Mutating a Minibinder Against PhoU

The target was the phosphate-specific transport system accessory protein PhoU from Victivallales.

Target sequence: MREHLAQEIVRLKRMVSDLAAQVEHAVQQAVEAAQQADETLARRVIEQDDAIDREEIMIEEECLKILALHQPVAGDLRYIVTFLKVNNELERIGDLAVNIAKQVLHQLDFGVFPEEKIDFAPQMEIARQMLKAALDALVARNCLEANETIRMDDRIDELNREVIERSEELIKQHPELAEYYISVIFISRHLERIGDCTTNICEDVIYLELGKIVRHGGLPE

Starting binder sequence: QERVTEEDVRELAAVFAEIMPKHVRKAIRQVEREGPGALRRQLAKLEAKAAQARRILEAYERMLQ

Computed backbone of the complex, before any changes:
Amino acid sequence: MREHLAQEIVRLKRMVSDLAAQVEHAVQQAVEAAQQADETLARRVIEQDDAIDREEIMIEEECLKILALHQPVAGDLRYIVTFLKVNNELERIGDLAVNIAKQVLHQLDFGVFPEEKIDFAPQMEIARQMLKAALDALVARNCLEANETIRMDDRIDELNREVIERSEELIKQHPELAEYYISVIFISRHLERIGDCTTNICEDVIYLELGKIVRHGGLPE
Amino acid sequence: QERVTEEDVRELAAVFAEIMPKHVRKAIRQVEREGPGALRRQLAKLEAKAAQARRILEAYERMLQ
């Protein structure tokens, strides 16, 4: 029984890692579409969300099957609950990537662009690092790595504020571009929310390891 | 001891509360795509998922004692 459950947990780790990779790729493609004004890439991100949806459902079904058949308790139960929570957060990150892609399509439909576009590469790199670190912390059950990742959220929040401030200035200087810069603000907020989802994953890792619910702040010290 | 706690059951219930609205949204999208003829099938799917969640929660609630 315990050996079979351990094998199921290894399988779940693989499935969650694969979903995380798909979600990270979707975010990267969405940001690239925004930076390049690439309609084809934006539409591809939206279309590929069906695959993320299907994988999320498969992970959920596996977790529910384990709960029904094995009825794990204590640490094993917390692990399965953690996989369900992380699965939900990953699907939400995938939805945020779709929202970024939809903003790109909106910008293209509006059709008026500045000569120099806002660069999202710094925000994307931090979001990518956070997602990778959060998954690594989950697999290794590493509370310190999870807590370090939560601290990275401050940097993506700071970049979001900088984008908002710069966009507001540019709207004042170029009111005919207001619709473009409002869309930039939405994209920046989606990236900040991806950071929030990643901190939720890290909080779930801390819950798994300590057996306590840790909300809104990271490790108690 | 290796026991189910009230916190464990609350966390399990909380995650199921997040799952069910997701399935409702998916069912609504499917009815929008296929038309009202899909409604009975989509309701049956929602009922099955809710029953699965309820059975799991009830089993764990019994373990609290």
């Amino acid at each position: 029984m315990r050996e079979h459950l351990a094998q199921e947990i290894v399988r779940l780790k693989r499935m969650v890692s694969d979903l995380a990779a798909q979600v990270e790729h979707a975010v990267q493609q969405a940001v690239e579409a925004a930076q390049q004004a690439d309609e084809t890439l934006a539409r591809r991100v939206i279309e590929q969300d069906d695959a993320i949806d299907r994988e999320e459902i498969m992970i959920e079904e596996e977790c529910l099957k384990i709960l029904a058949l094995h009825q794990p308790v204590a640490g094993d139960l917390r692990y399965i609950v953690t996989f369900l929570k992380v699965n939900n957060e990953l699907e939400r990150i995938g939805d945020l990537a779709v929202n970024i892609a939809k903003q790109v399509l909106h910008q293209l439909d509006f059709g008026v662009f500045p000569e120099e576009k806002i660069d999202f590469a710094p925000q994307m790199e931090i979001a990518r690092q956070m997602l990778k670190a959060a998954l690594d912390a989950l697999v290794a059950r590493n509370c310190l790595e999870a807590n370090e990742t939560i601290r990275m959220d401050d940097r993506i929040d700071e970049l979001n504020r900088e984008v908002i401030e710069r966009s507001e200035e540019l709207i004042k200087q170029h009111p005919e571009l207001a619709e473009y810069y409002i869309s930039v603000i939405f994209i920046s907020r989606h990236l900040e929310r991806i950071g929030d989802c990643t901190t939720n994953i890290c909080e779930d890792v801390i819950y798994l390891e300590l057996g306590k619910i840790v909300r809104h702040g990271g490790l108690p010290e | 001891q290796e026991r189910v706690t009230e916190e464990d059951v609350r966390e399990l219930a909380a995650v199921f509360a997040e799952i069910m609205p997701k399935h409702v949204r998916k069912a609504i999208r499917q009815v929008e795509r296929e038309g009202p003829g899909a409604l009975r099938r989509q309701l049956a799917k929602l009922e099955a998922k809710a029953a699965q969640a309820r059975r799991i929660l009830e089993a764990y609630e019994r373990m609290l004692q």

All structures and binding effects described here are model predictions, not experimental findings.

The first variant was E2V+E7F+M63Q. Binder E2, in the N-terminal loop, lay against target A74. E7, in helix 1, grazed target Y207, and M63, in helix 2, rested on target Q71. The variant was predicted to bind about as well as the starting design, which remained the parent sequence. V2 touched target V73 and A74, F7 lay against Y207, Q63 hydrogen-bonded to Q71, and binder R33 gained a salt bridge to target D50. These added contacts brought no net benefit.

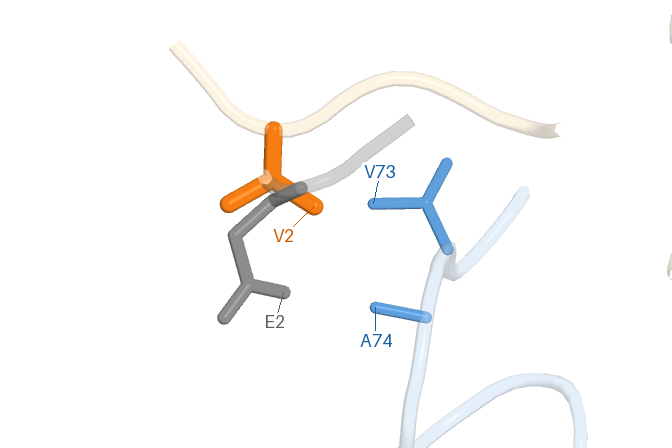
E2V beside target V73 and A74, with the old side chain in gray, the new one in orange and target residues in blue. Each close-up shows one of several predicted models, with close polar atoms joined by dashes; only those that persist from model to model count as bonds in the text.

In D8E+A13G+A59T, helix 1 residue D8 had touched target L77 and formed a salt bridge with target R78. Its neighbor in that helix, A13, had no lasting contact, and A59 in helix 2 only brushed target Q71. The result was a predicted gain in affinity, and this variant became the parent sequence. E8 kept the salt bridge and now lay along R78, T59 settled against Q71, and G13 stayed clear of the target. Binder K22 also reached target E91. The longer side chains at 8 and 59 may have fitted better, but no mutation could be credited alone.

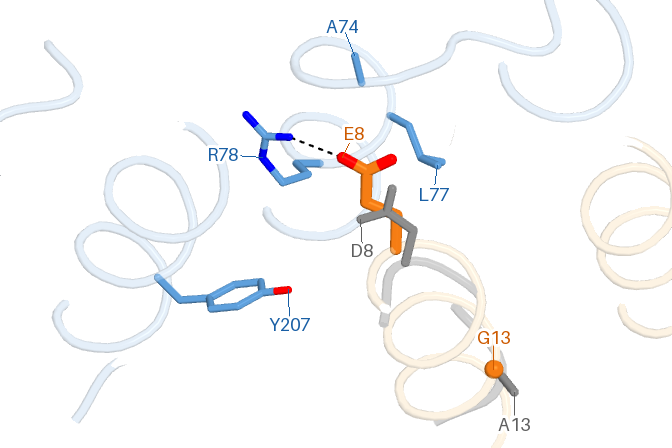
D8E and A13G, with target A74, L77, R78 and Y207.

A51R+A53L replaced two helix 2 alanines, neither in regular contact with the target. The binder's modelled grip tightened, and both mutations were carried into the parent sequence. R51 still made no lasting contact, whereas L53 met target L64, and binder K26 lay against target I57. Leucine is larger than alanine and suits a nonpolar partner, so better burial of L64 was the likeliest explanation.

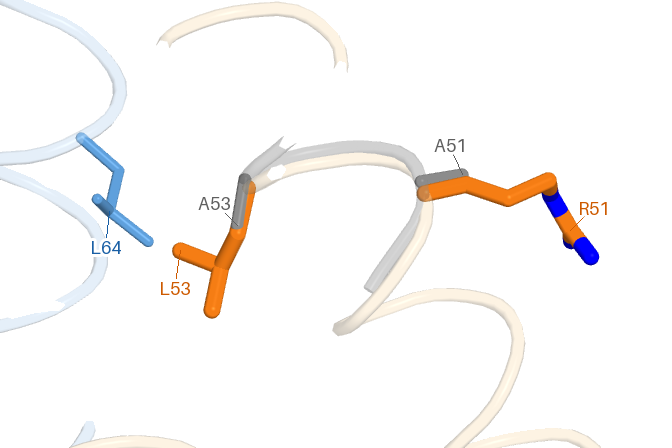
A53L and A51R, with target L64.

E2P+E11A+E58Q altered binder E2, which touched target A74, and helix 1 residue E11, which formed a salt bridge with target K85 and leaned on target Y207. E58, in helix 2, had no partner. Predicted affinity was essentially unchanged, and the parent sequence was kept. P2 and Q58 stayed off the target, A11 only skimmed target V81 and Y207, and binder V4 closed on target V73. The K85 salt bridge appeared dispensable, perhaps because water competes well for such charges.

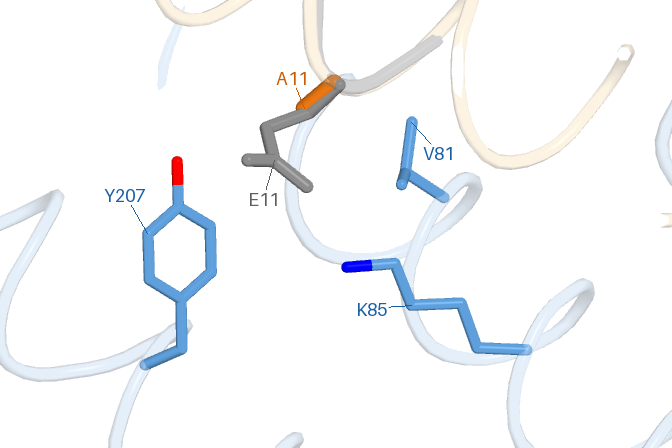
E11A, with target V81, K85 and Y207.

E2P+V4P+Q30A put prolines in the binder's loop, where E2 met target A74 and V4 grazed target V73 and L77. Q30, in helix 1, did not engage the target. This variant was expected to bind much like the parent sequence and was not adopted. Both prolines rested on V73, while A30 remained free. The loop evidently tolerated a more rigid backbone without profiting from it.

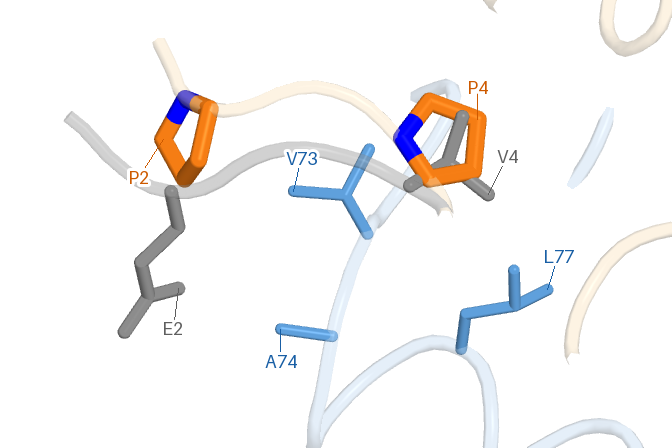
E2P and V4P, with target V73, A74 and L77.

E11Q+E18D changed two acidic residues in helix 1: E11, paired with target K85, and E18, paired with target R92. The prediction was parity with the parent sequence, which stayed in place. Q11 hydrogen-bonded to K85 and kept the contact with target Y207, but the shorter D18 lost R92 and merely brushed target N88. Binder R25 also lost its salt bridge to target E91, and K26 left target I57. None of these lost interactions seemed essential.

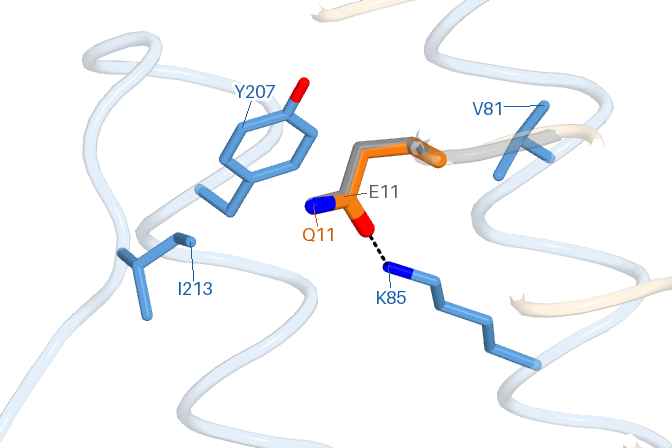
E11Q, with target V81, K85, Y207 and I213.

L12R+F16Y+E18D lay entirely in helix 1. Binder L12 had sat against target V81, F16 against target L64 and L67, and E18 had paired with target R92. The predicted grip loosened drastically, and the variant was discarded. No reliable bound structure emerged, so new contacts could not be read. Since E18D had just been tolerated, the likely cause was the charge of R12, the hydroxyl of Y16, or both. Polar groups are costly to bury against a hydrophobic surface.

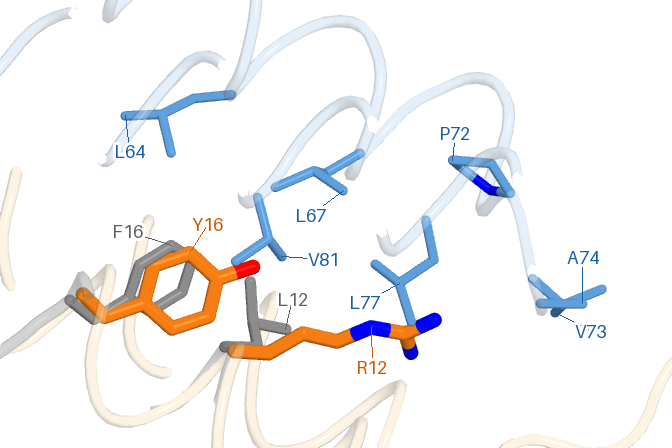
F16Y and L12R laid onto the parent's pose, with target L64, L67, L77 and V81 among the residues drawn.

R3K+V4P changed two loop residues that made only glancing contacts, R3 with target A74 and V4 with target V73 and L77. Computed affinity stayed about level, so the parent sequence stood. K3 grazed V73 and P4 rested on it, while binder E2 left A74 and M63 left target Q71. These peripheral contacts seemed to be easily exchanged.

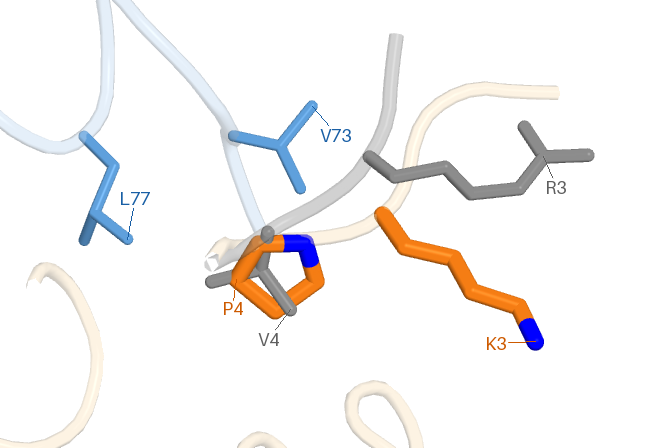
V4P and R3K, with target V73 and L77.

V4P+Q30A+R55E combined the same mutation of V4, which skimmed target V73 and L77, with changes at binder Q30 and R55, both clear of the target. It was predicted to bind about as tightly as the parent sequence and was set aside. P4 touched the same residues lightly, and the contacts of binder E2 and M63 again lapsed. A30 and E55 found no partner, which probably explained why even a charge reversal in helix 2 mattered little.

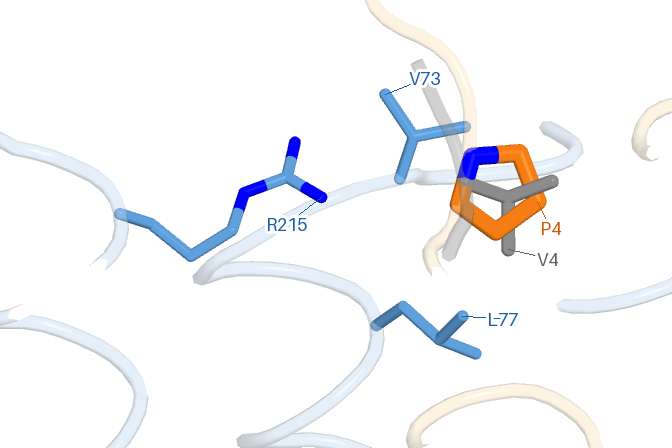
V4P, with target V73, L77 and R215.

V4P+E8D+R51A changed the lightly engaged V4 and reversed two earlier mutations. Binder E8 had paired with target R78, while R51 had no partner. Predicted affinity was on a par with the parent sequence, which was retained. D8 kept the salt bridge and returned to target L77, P4 met target V73, and A51 stayed free. Binder E2, E11 and M63 lost contact with target A74, Y207 and Q71, respectively. Either acid apparently served at position 8, and the tolerated loss of R51 pointed to L53 as the source of that pair's gain.

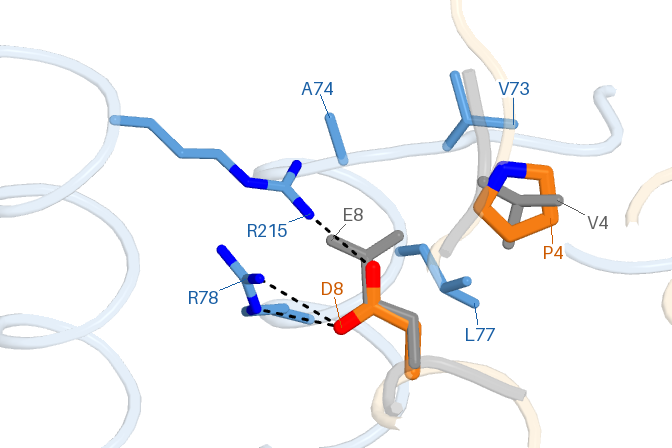
E8D and V4P, with target V73, A74, L77, R78 and R215.

E2L+L12E+L53V replaced binder E2, L12 and L53, which lay against target A74, V81 and L64, respectively. The binder's predicted hold weakened severely, with no dependable bound structure, and the variant was dropped. Position 2 had been forgiving, and even alanine at 53 had supported a modelled complex. Suspicion therefore fell mainly on L12E, which, like L12R, put a charge against nonpolar V81. Valine's poor fit to helices could have added to the loss.

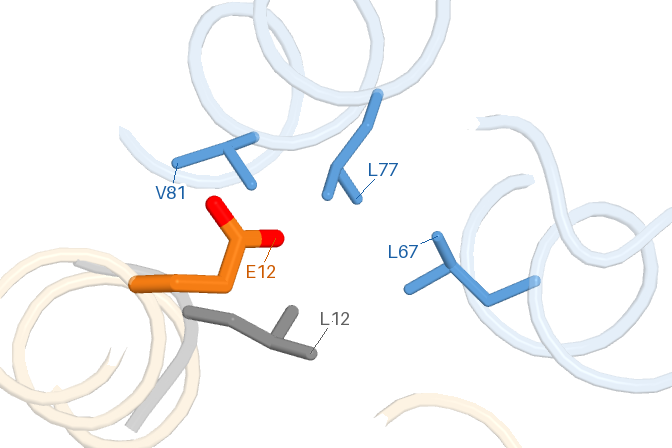
L12E laid onto the parent's pose, with target L67, L77 and V81.

E11A+E58Q revisited two mutations without the loop proline. Binder E11 had engaged target K85 and Y207, and E58 had no target contact. Affinity was computed to be about the same, leaving the parent sequence unchanged. A11 again just brushed target V81 and Y207, and Q58 stayed free. Together with E11Q, this suggested that position 11 did not need a charge.

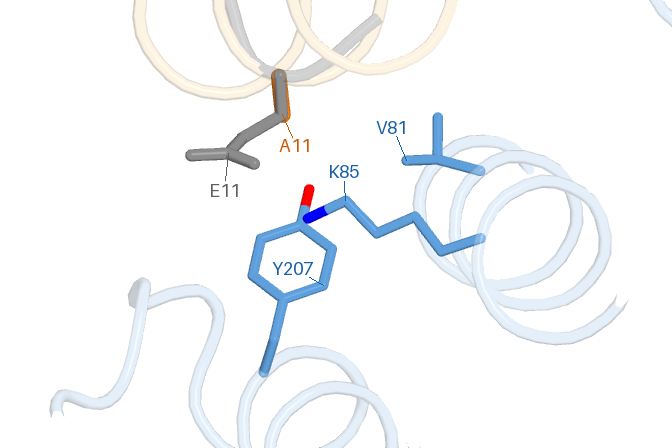
E11A, with target V81, K85 and Y207.

E2I+K22I+Y60R changed a residue in each segment of the binder. E2 touched target A74. K22, in helix 1, formed salt bridges with target E56 and E60, hydrogen-bonded to N88 and lay against E91. Y60, in helix 2, nestled among target L67, Q71, P72 and L77 and hydrogen-bonded to the P72 backbone. The variant was expected to bind far less tightly than the parent sequence and was rejected. I2 grazed target V73, and I22 touched N88 and E91 but could form no salt bridges. R60 kept Q71 and the backbone hydrogen bond but lost the other packing. Binder K26 also lost its salt bridge to target D53. Either the lost charge pairing or the lost aromatic ring could have accounted for the decline.

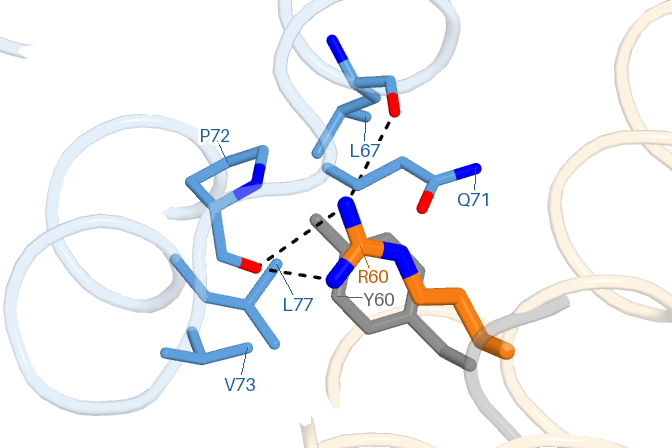
Y60R, with target L67, Q71, P72, V73 and L77.

In E8K+I19P, both in helix 1, E8 had paired with target R78 and I19 had rested on target E60. A large loss of affinity was predicted, no trustworthy complex was obtained, and the parent sequence was kept. Lysine would face a like charge in R78, while proline lacks the amide hydrogen needed within a helix. Either could have been responsible.

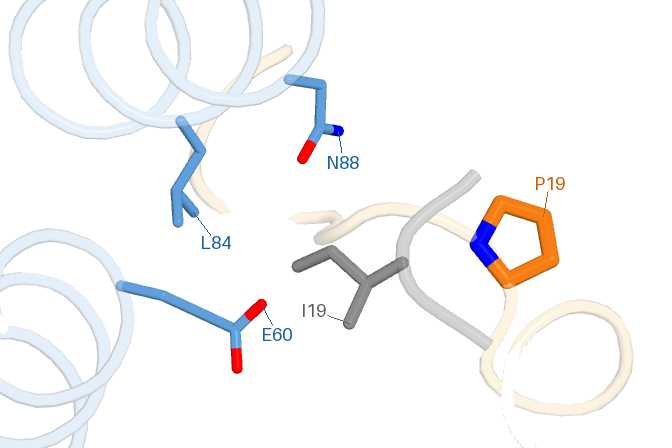
I19P laid onto the parent's pose, with target E60, L84 and N88.

E2P+R55E altered binder E2, which touched target A74, and R55, which had no partner. The modelled grip stayed much as it was, and the variant was not carried forward. Neither new residue engaged the target, although binder V4 moved against target V73. Both positions again appeared permissive.

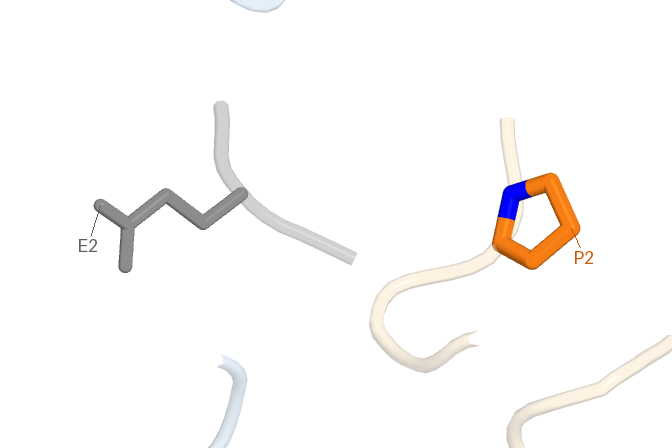
E2P, with the old binder laid onto the new pose and no target residue close enough to draw.

E2S+E7R+Y60R replaced binder E2, next to target A74, E7, which grazed target Y207, and Y60, seated among target L67, Q71, P72 and L77. Predicted affinity was greatly reduced, and the parent sequence stood. S2 brushed target V73 and A74, and R7 gained hydrogen bonds to Y207 and the target G211 backbone. R60 hydrogen-bonded to the Q71 and P72 backbone but left L67 and L77. Binder L12 and I56 also lost target V81 and A68, respectively. With K22 intact this time, the shared Y60R was the likely cause, suggesting that hydrogen bonds could not replace the ring's hydrophobic packing.

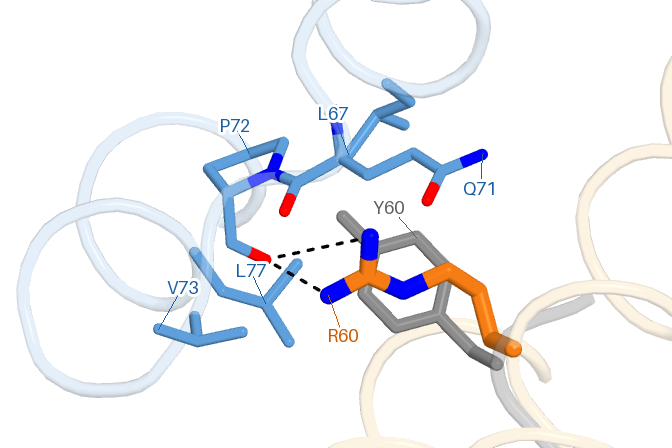
Y60R, with target L67, Q71, P72, V73 and L77.

R3F+E7A changed binder R3 and E7, which only skimmed target A74 and Y207, respectively. The variant was predicted to bind about as well as the parent sequence and did not replace it. F3 lightly touched target V73 and A74, and A7 made no lasting contact. Neither position seemed close enough to contribute much.

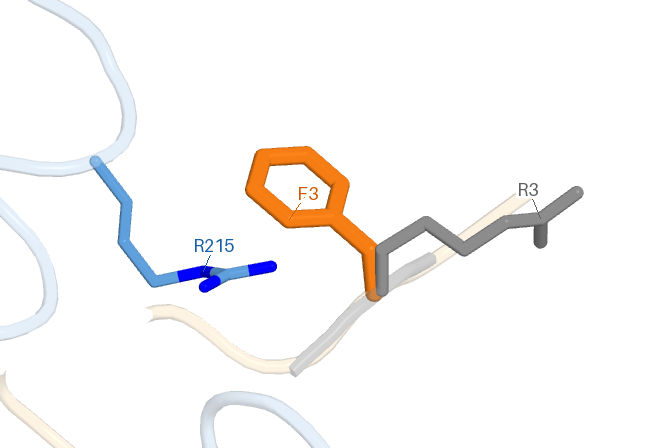
R3F, with target R215.

The best design overall was therefore D8E+A13G+A51R+A53L+A59T, with a confidently modelled interface and higher predicted affinity than the starting binder.

Final binder sequence: QERVTEEEVRELGAVFAEIMPKHVRKAIRQVEREGPGALRRQLAKLEAKARQLRRILETYERMLQ

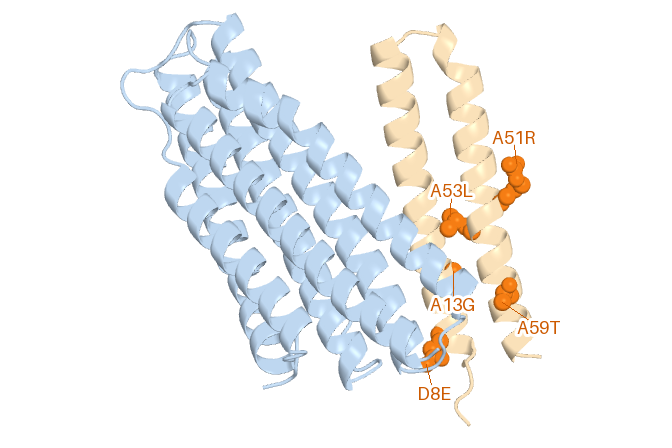
The final complex, with the target in pale blue, the binder in pale orange and the side chains that differ from the start as orange spheres.

For this target, the predictions favored hydrophobic cover over L64, L67, L77 and V81. In the binder, that meant leucine at 12, phenylalanine at 16, leucine at 53 and tyrosine at 60, supported by the unvaried V15 and I56. They also favored keeping matched charges: either acid at binder position 8 facing target R78, and lysine at 22 facing target E56 and E60. Binder K26, R33 and K49 paired with further target acids but were never mutated. Binder positions 2 to 4, 11, 18, 30, 51, 55 and 58 tolerated change, and extra contacts near the N terminus brought no evident gain.

The predictions disfavored variants with a charge at binder position 12 or arginine at 60, each of which recurred in large losses. Tyrosine at 16, lysine at 8, proline at 19, isoleucine at 22 and valine at 53 also warranted caution, although each was seen only alongside other suspect mutations.